The target is an ArsR family transcriptional regulator from a Candidatus Lokiarchaeota archaeon. The site is a mostly helical surface where hydrophobic side chains lie among acidic ones, and the starting design was a 78-residue minibinder.

Target sequence: MQTSRKLARLFSALSDETRIQILKLLDDGELTVNDIRDVIGTSLPAISYQLRILSSADLVKYDKRGRKKFFRISDAHVKKILNQGLIHVGEELMDDDSELEIVA

Starting binder: SPMYREARRALDTGDAAAQERVLRKMLANPRLLAQVFPTANGQRRFHAAYRVYPRLAAKRGGETLADVGRKTLEFFLN

A model of the two together, with the target as the first chain:
Amino acid sequence: MQTSRKLARLFSALSDETRIQILKLLDDGELTVNDIRDVIGTSLPAISYQLRILSSADLVKYDKRGRKKFFRISDAHVKKILNQGLIHVGEELMDDDSELEIVA
Amino acid sequence: SPMYREARRALDTGDAAAQERVLRKMLANPRLLAQVFPTANGQRRFHAAYRVYPRLAAKRGGETLADVGRKTLEFFLN
């Protein structure tokens, strides 16, 4: 599979508000599906579906401890992508629109 | 709402003491919580975040109540 297709699939998996919220939550550490559901405020099947999409794009991983899966962000590169995107959109939310004075 | 404006100011200024005070008010007073999160679902999500963030902090070497407040407010208000 070519690198461009892999990258497109990664960004496609990021193109959803709920999946972004899940990643923001996991940026702080590992959580179970139930914890993620409780904070996001939707059904367990809906959260599980979103986690499968994120996992298939290698954006999240899990470790099984007993009967529970503990989800985390896959690696530091994914965290950097997320955080750079958040910084960028945060800059767009700042209303720092100053007119430059042009001196002739 | 007054409670929403107080929470927004605490988040925007980065004032840790204000963030802790806002968190304590919303946890202690359902009417104040409802000013920020008017639906039952939003209120349940707020309480869930308050339960979750301290557990994450414990794994990361411990965070203060102010850190929990900031992360909770940031998650929902940003």
């Amino acid at each position: 599979m070519q690198t461009s297709r892999k990258l497109a699939r990664l960004f496609s998996a990021l193109s959803d508000e709920t999946r972004i919220q899940i990643l923001k939550l996991l940026d702080d550490g590992e959580l179970t599906v139930n914890d993620i559901r409780d904070v996001i405020g939707t059904s367990l099947p809906a959260i599980s579906y979103q986690l499968r999409i994120l996992s298939s794009a290698d954006l999240v991983k899990y470790d099984k401890r007993g009967r529970k899966k503990f989800f985390r962000i896959s690696d530091a590169h994914v965290k950097k992508i997320l955080n750079q995107g958040l910084i960028h959109v945060g800059e767009e939310l700042m209303d720092d629109d100053s007119e430059l004075e042009i001196v002739a | 709402s007054p409670m929403y404006r107080e929470a927004r100011r605490a988040l925007d200024t980065g004032d840790a003491a204000a963030q802790e005070r806002v968190l304590r008010k919303m946890l202690a007073n359902p009417r104040l919580l409802a000013q920020v999160f008017p639906t039952a679902n939003g209120q349940r999500r707020f309480h869930a975040a308050y339960r979750v963030y301290p557990r994450l902090a414990a794994k990361r070497g411990g965070e203060t109540l102010a850190d929990v407040g900031r992360k909770t407010l940031e998650f929902f208000l940003n």

The binder's fourth and fifth helices faced the target's hydrophobic L25, L31 and V39 and its acidic D28, D35 and D38. All structures and outcomes here were computed, so every statement about binding is a prediction rather than a measurement. Each trial mutated the best design so far, which I call the template.

The first trial combined R45I and F76Y, and in a word, the prediction was worse, by a wide margin. The binder's R45 had hydrogen-bonded to the backbone of target V39 and I40, which an isoleucine side chain cannot do, while F76 only grazed V39. The variant could not be placed reliably, and neither mutation can be blamed alone.

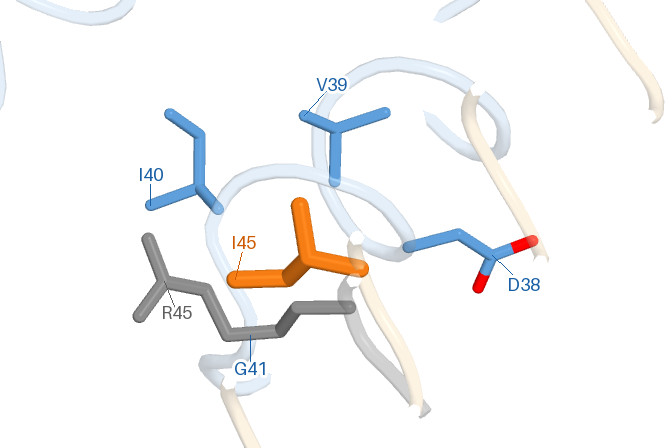
R45I laid onto the earlier pose near target D38, V39, I40 and G41, with the old side chain gray, the new one orange and target residues blue. Here and below, any dashes link polar atoms that lie close in one sampled model; the text counts only contacts that most of the models share.

R51Y with K71R was expected to lower affinity sharply. The binder's R51 and K71 had formed salt bridges with target D38 and D28, respectively. Tyrosine gives up the charge, while arginine keeps it in a different shape. No dependable binding arrangement emerged to show which mattered.

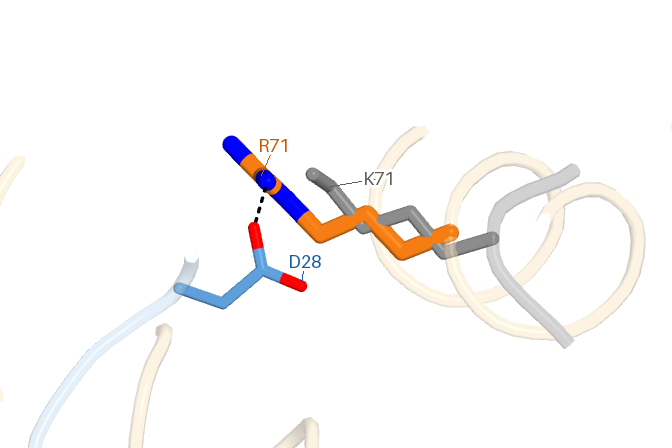
K71R beside target D28.

On a quick look at the prediction, A48M with F76L seemed to hurt binding badly. The binder's A48 had nestled against target D38 and V39, where methionine may be too long. The position of the binder became uncertain, however, and F76L could also have contributed.

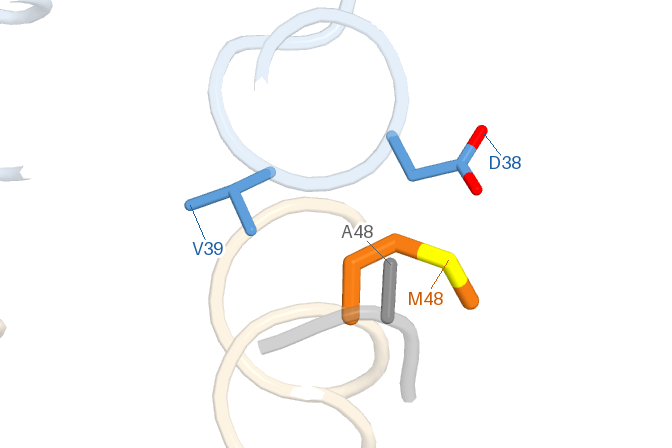
A48M beside target D38 and V39.

With V52I and T72I, predicted affinity rose far above the template's. The binder's I52 kept valine's contacts with target L31 and D35 but lost V39, and position 72 had no consistent target contact before or after. The contacts did not explain the gain. Both mutations were carried forward.

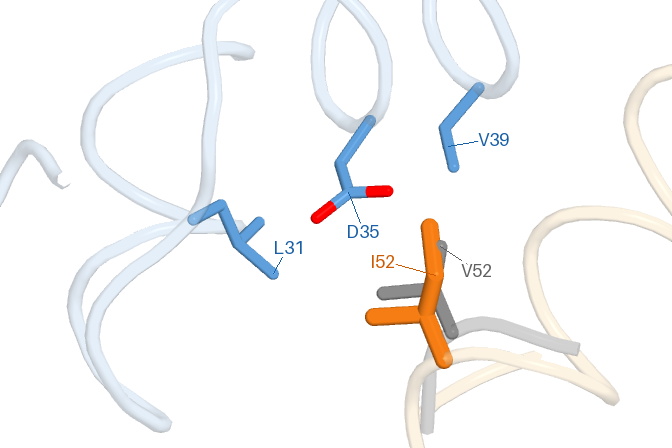
V52I among target L31, D35 and V39.

For A49V with L56Y, the computed verdict was strongly unfavorable. The binder's V49 still touched target V39. Y56 kept leucine's contacts with D28 and L31, lost G29 and added a hydrogen bond to the L25 backbone. But the binder shifted, and its Y53 lost contact with L25 and D28, which may have outweighed the new bond.

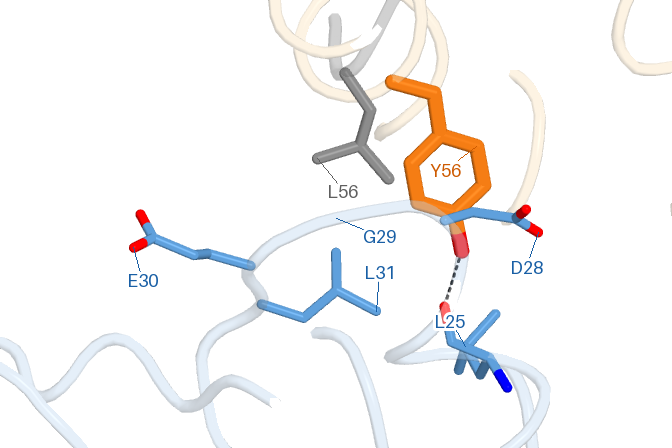
L56Y with target L25, D28, G29, E30 and L31.

For the variant with L56D and K71L, modeled affinity declined steeply. The binder's D56 lost leucine's hold on target D28, G29 and L31, and L71 touched D28 without a salt bridge. The binder moved, regaining the I52 contact with V39 but losing its R55 salt bridge to D35 and its R60 hydrogen bond to the D28 backbone. Adding negative charge while removing positive charge probably suited this acidic patch poorly.

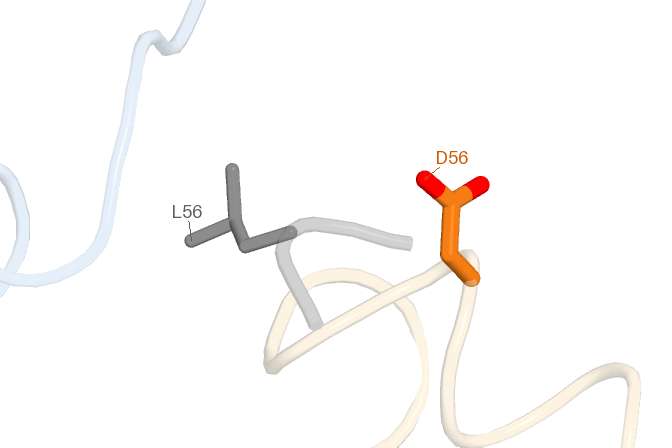
L56D, with the old binder laid onto the new pose and no target residue close enough to draw.

If I had to sum up the prediction for L56F in a word, it'd be neutral. Phenylalanine covered target D28, G29 and L31 as leucine had, suggesting room for a larger hydrophobic group. The binder shifted, its N41 gaining a hydrogen bond to the target's G41 backbone and its A49 losing V39. The template kept leucine.

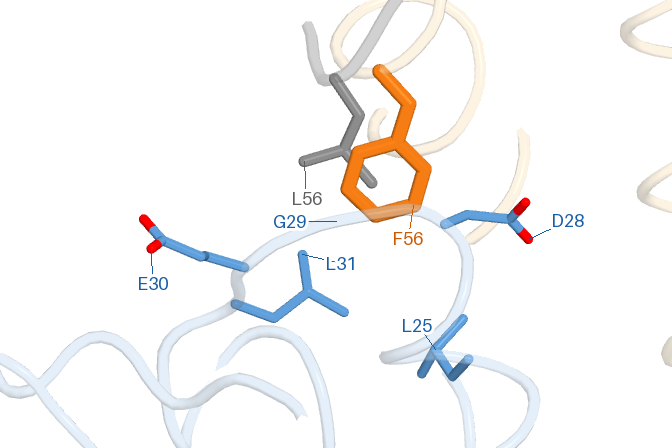
L56F with target L25, D28, G29, E30 and L31.

N78V was expected to leave affinity about the same. Asparagine and valine alike only brushed target K24 from the binder's end, so there was probably little to gain or lose. The mutation was not kept.

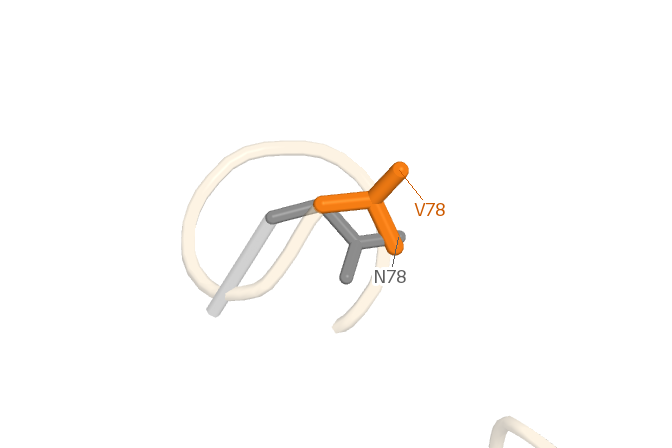
N78V, with no target residue close enough to draw.

A48I seemed, by the prediction, to hurt binding severely. Where the binder's alanine had fitted against target D38 and V39, isoleucine left no trustworthy model of the complex. As a single mutation, it suggested that this spot was too tight for bulk, in keeping with the methionine trial.

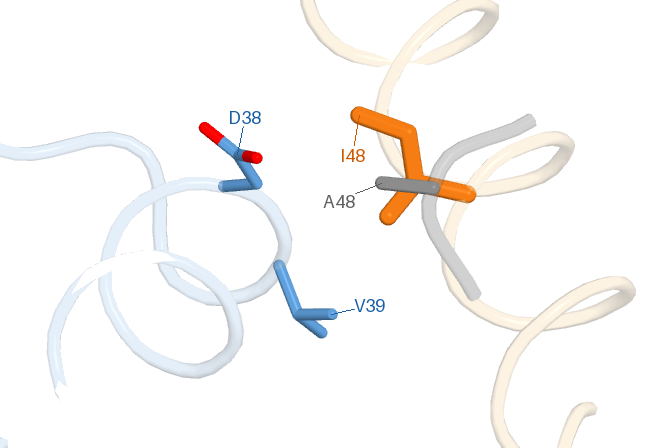
A48I beside target D38 and V39.

The I52V variant's predicted affinity stayed roughly level with the template's. Valine kept target L31 and D35 and recovered V39, while the binder's A49 lost V39. This reversal left T72I as the only difference from the start, pointing to it as the source of the earlier gain. Isoleucine favors helices more than threonine does and might steady the binder's fold, though that is an inference. The template kept I52.

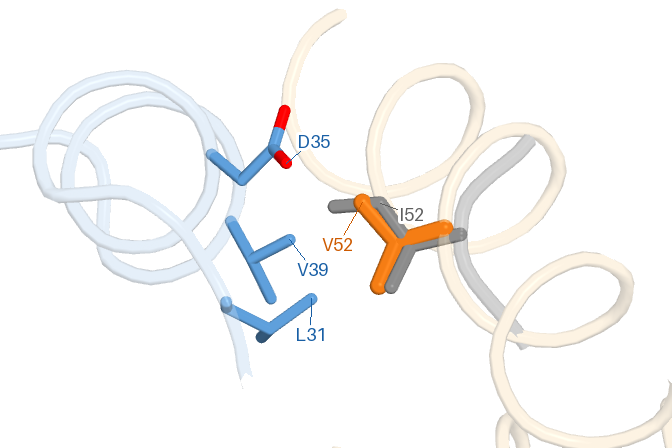
I52V among target L31, D35 and V39.

A48S with F75W came out as highly unfavorable for predicted binding. The binder's S48 kept target D38 but lost V39, while W75 added I40 to phenylalanine's contacts with Q21, K24, L25 and V39. The binder shifted: its Y53 gained a hydrogen bond to D28, but A49, I52 and Y53 lost V39, L31 and L25, respectively. Either mutation could have disturbed that hydrophobic fit.

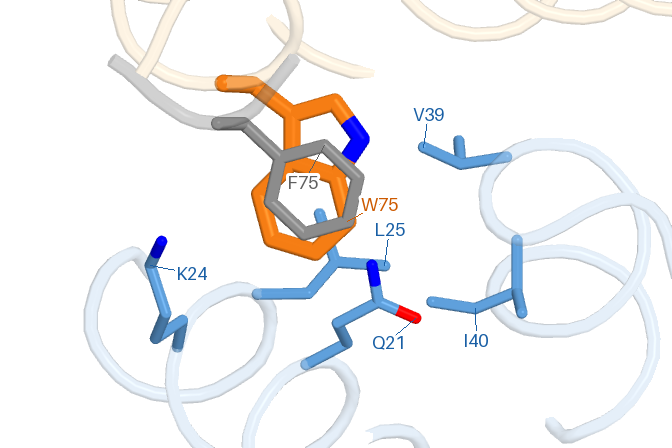
F75W with target Q21, K24, L25, V39 and I40.

For the A48G variant, computed affinity declined. Without alanine's methyl group, the binder made only faint contact with target D38 and V39, and glycine may also have loosened the helix. Position 48 appeared to need a side chain, but a very small one.

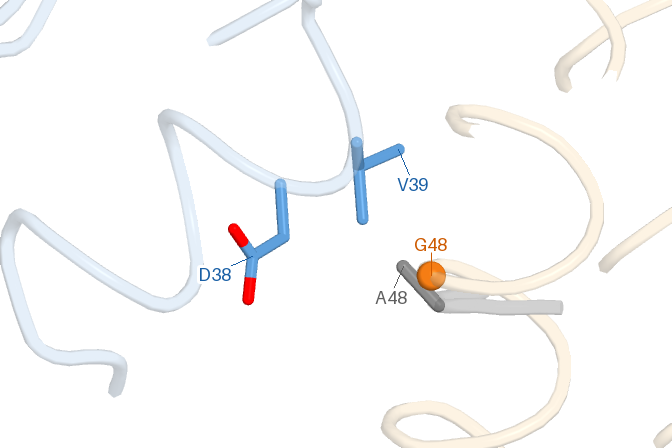
A48G beside target D38 and V39.

For P54A, my one-word summary of the prediction would be better. Neither residue made lasting contact with the target, and the binder's L56 even lost L31, so contacts offered no explanation. Proline lacks the backbone hydrogen that helices use for bonding, so alanine may have steadied the fourth helix, which supplies much of the interface. P54A joined the template.

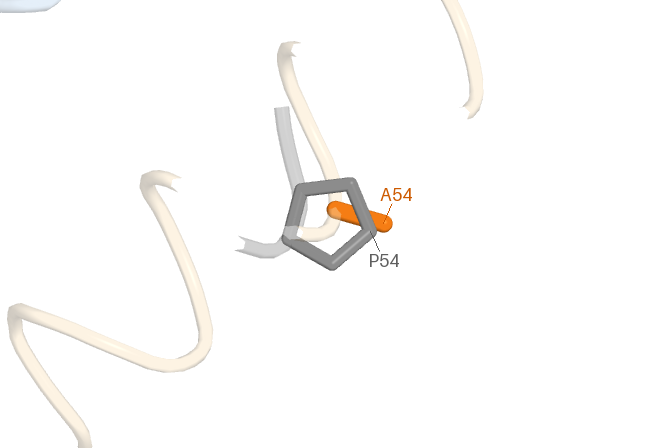
P54A, with no target residue close enough to draw.

Y4R was expected to leave affinity essentially intact. This position in the binder's first helix held no regular contact with the target as either tyrosine or arginine, which fits the lack of effect. The template was unchanged.

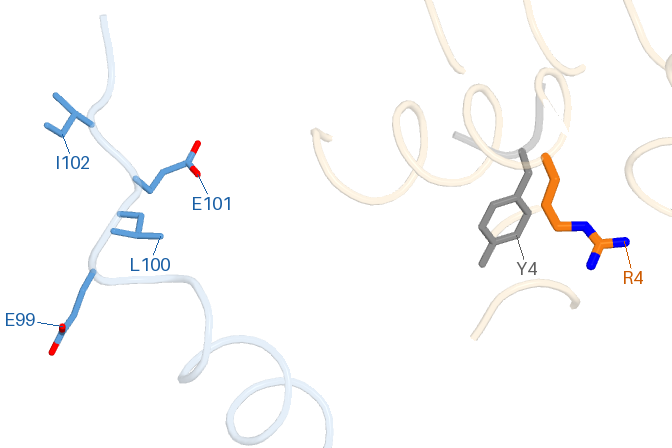
Y4R with target E99, L100, E101 and I102.

At a glance, F76K with N78D seemed to do great harm to predicted binding. The binder lost the light contacts of F76 with target V39 and of N78 with K24 and L93. Its A48 also lost V39, though L56 regained L31. Such small changes hardly explained the drop; the new charges may have disturbed the binder's own packing.

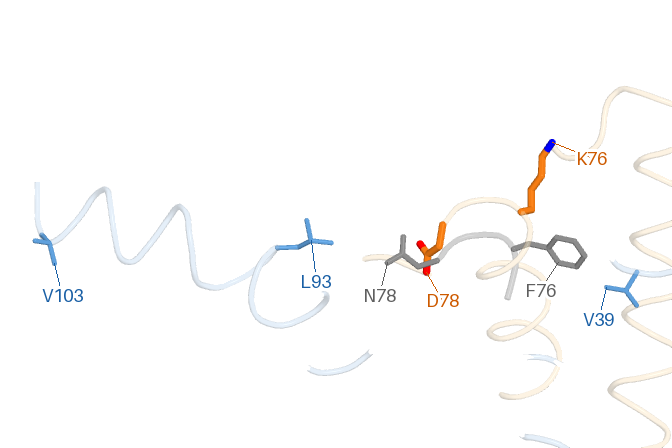
F76K and N78D with target V39, L93 and V103.

When L56F was tried on the template that now carried P54A, modeled affinity stayed about level. Phenylalanine kept target D28 and G29 and restored the contact with L31, but this brought no clear benefit, and leucine remained.

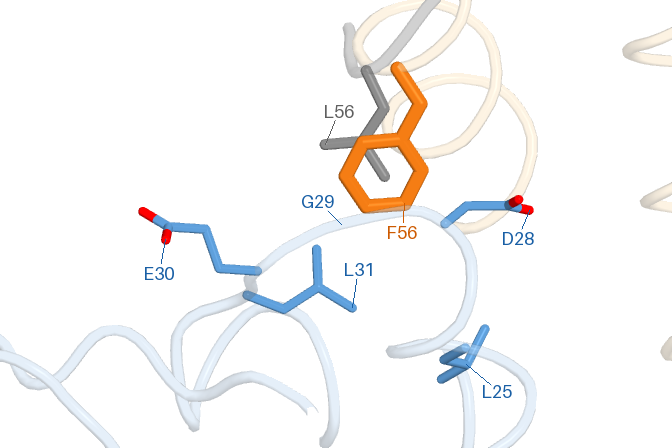
L56F on the P54A template, with target L25, D28, G29, E30 and L31.

The best design overall carried V52I, P54A and T72I. It was predicted to bind far better than the start, with a confidently modeled interface.

Final binder: SPMYREARRALDTGDAAAQERVLRKMLANPRLLAQVFPTANGQRRFHAAYRIYARLAAKRGGETLADVGRKILEFFLN

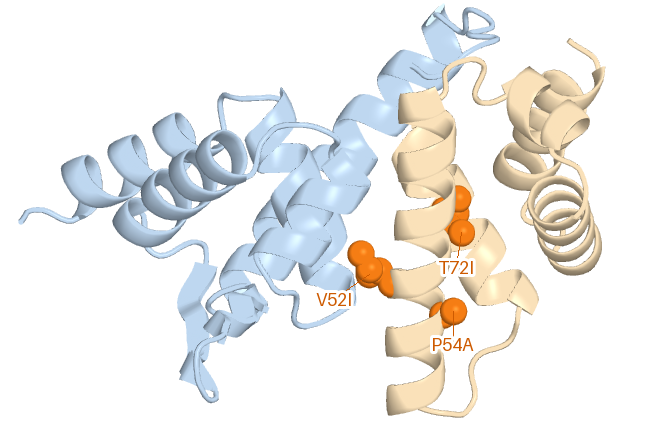
The final complex, with the target pale blue, the binder pale orange and the side chains that differ from the start as orange spheres.

The predictions favor a close hydrophobic fit bordered by positive charge. The binder's position 48 prefers alanine against target D38 and V39, with A49 alongside. Position 52 accepts valine or isoleucine against L31 and D35, and position 56 accepts leucine or phenylalanine by D28 and G29. The aromatic Y53 and F75 cover target L25. Around them, the binder's R51 pairs with D38, R55 with D35, and R60 and K71 with D28, while R45 hydrogen-bonds to the backbone of V39 and I40.

The modeled gains appeared to come from alanine at 54 and isoleucine at 72, neither in steady contact with the target, so the binder's own helices deserve attention. The predictions argue most directly against bulk or glycine at 48 and proline at 54. They also suggest caution about removing interface positive charges, placing acid near target D28, enlarging A49 or F75, or replacing F76, although those mutations were only tested in pairs.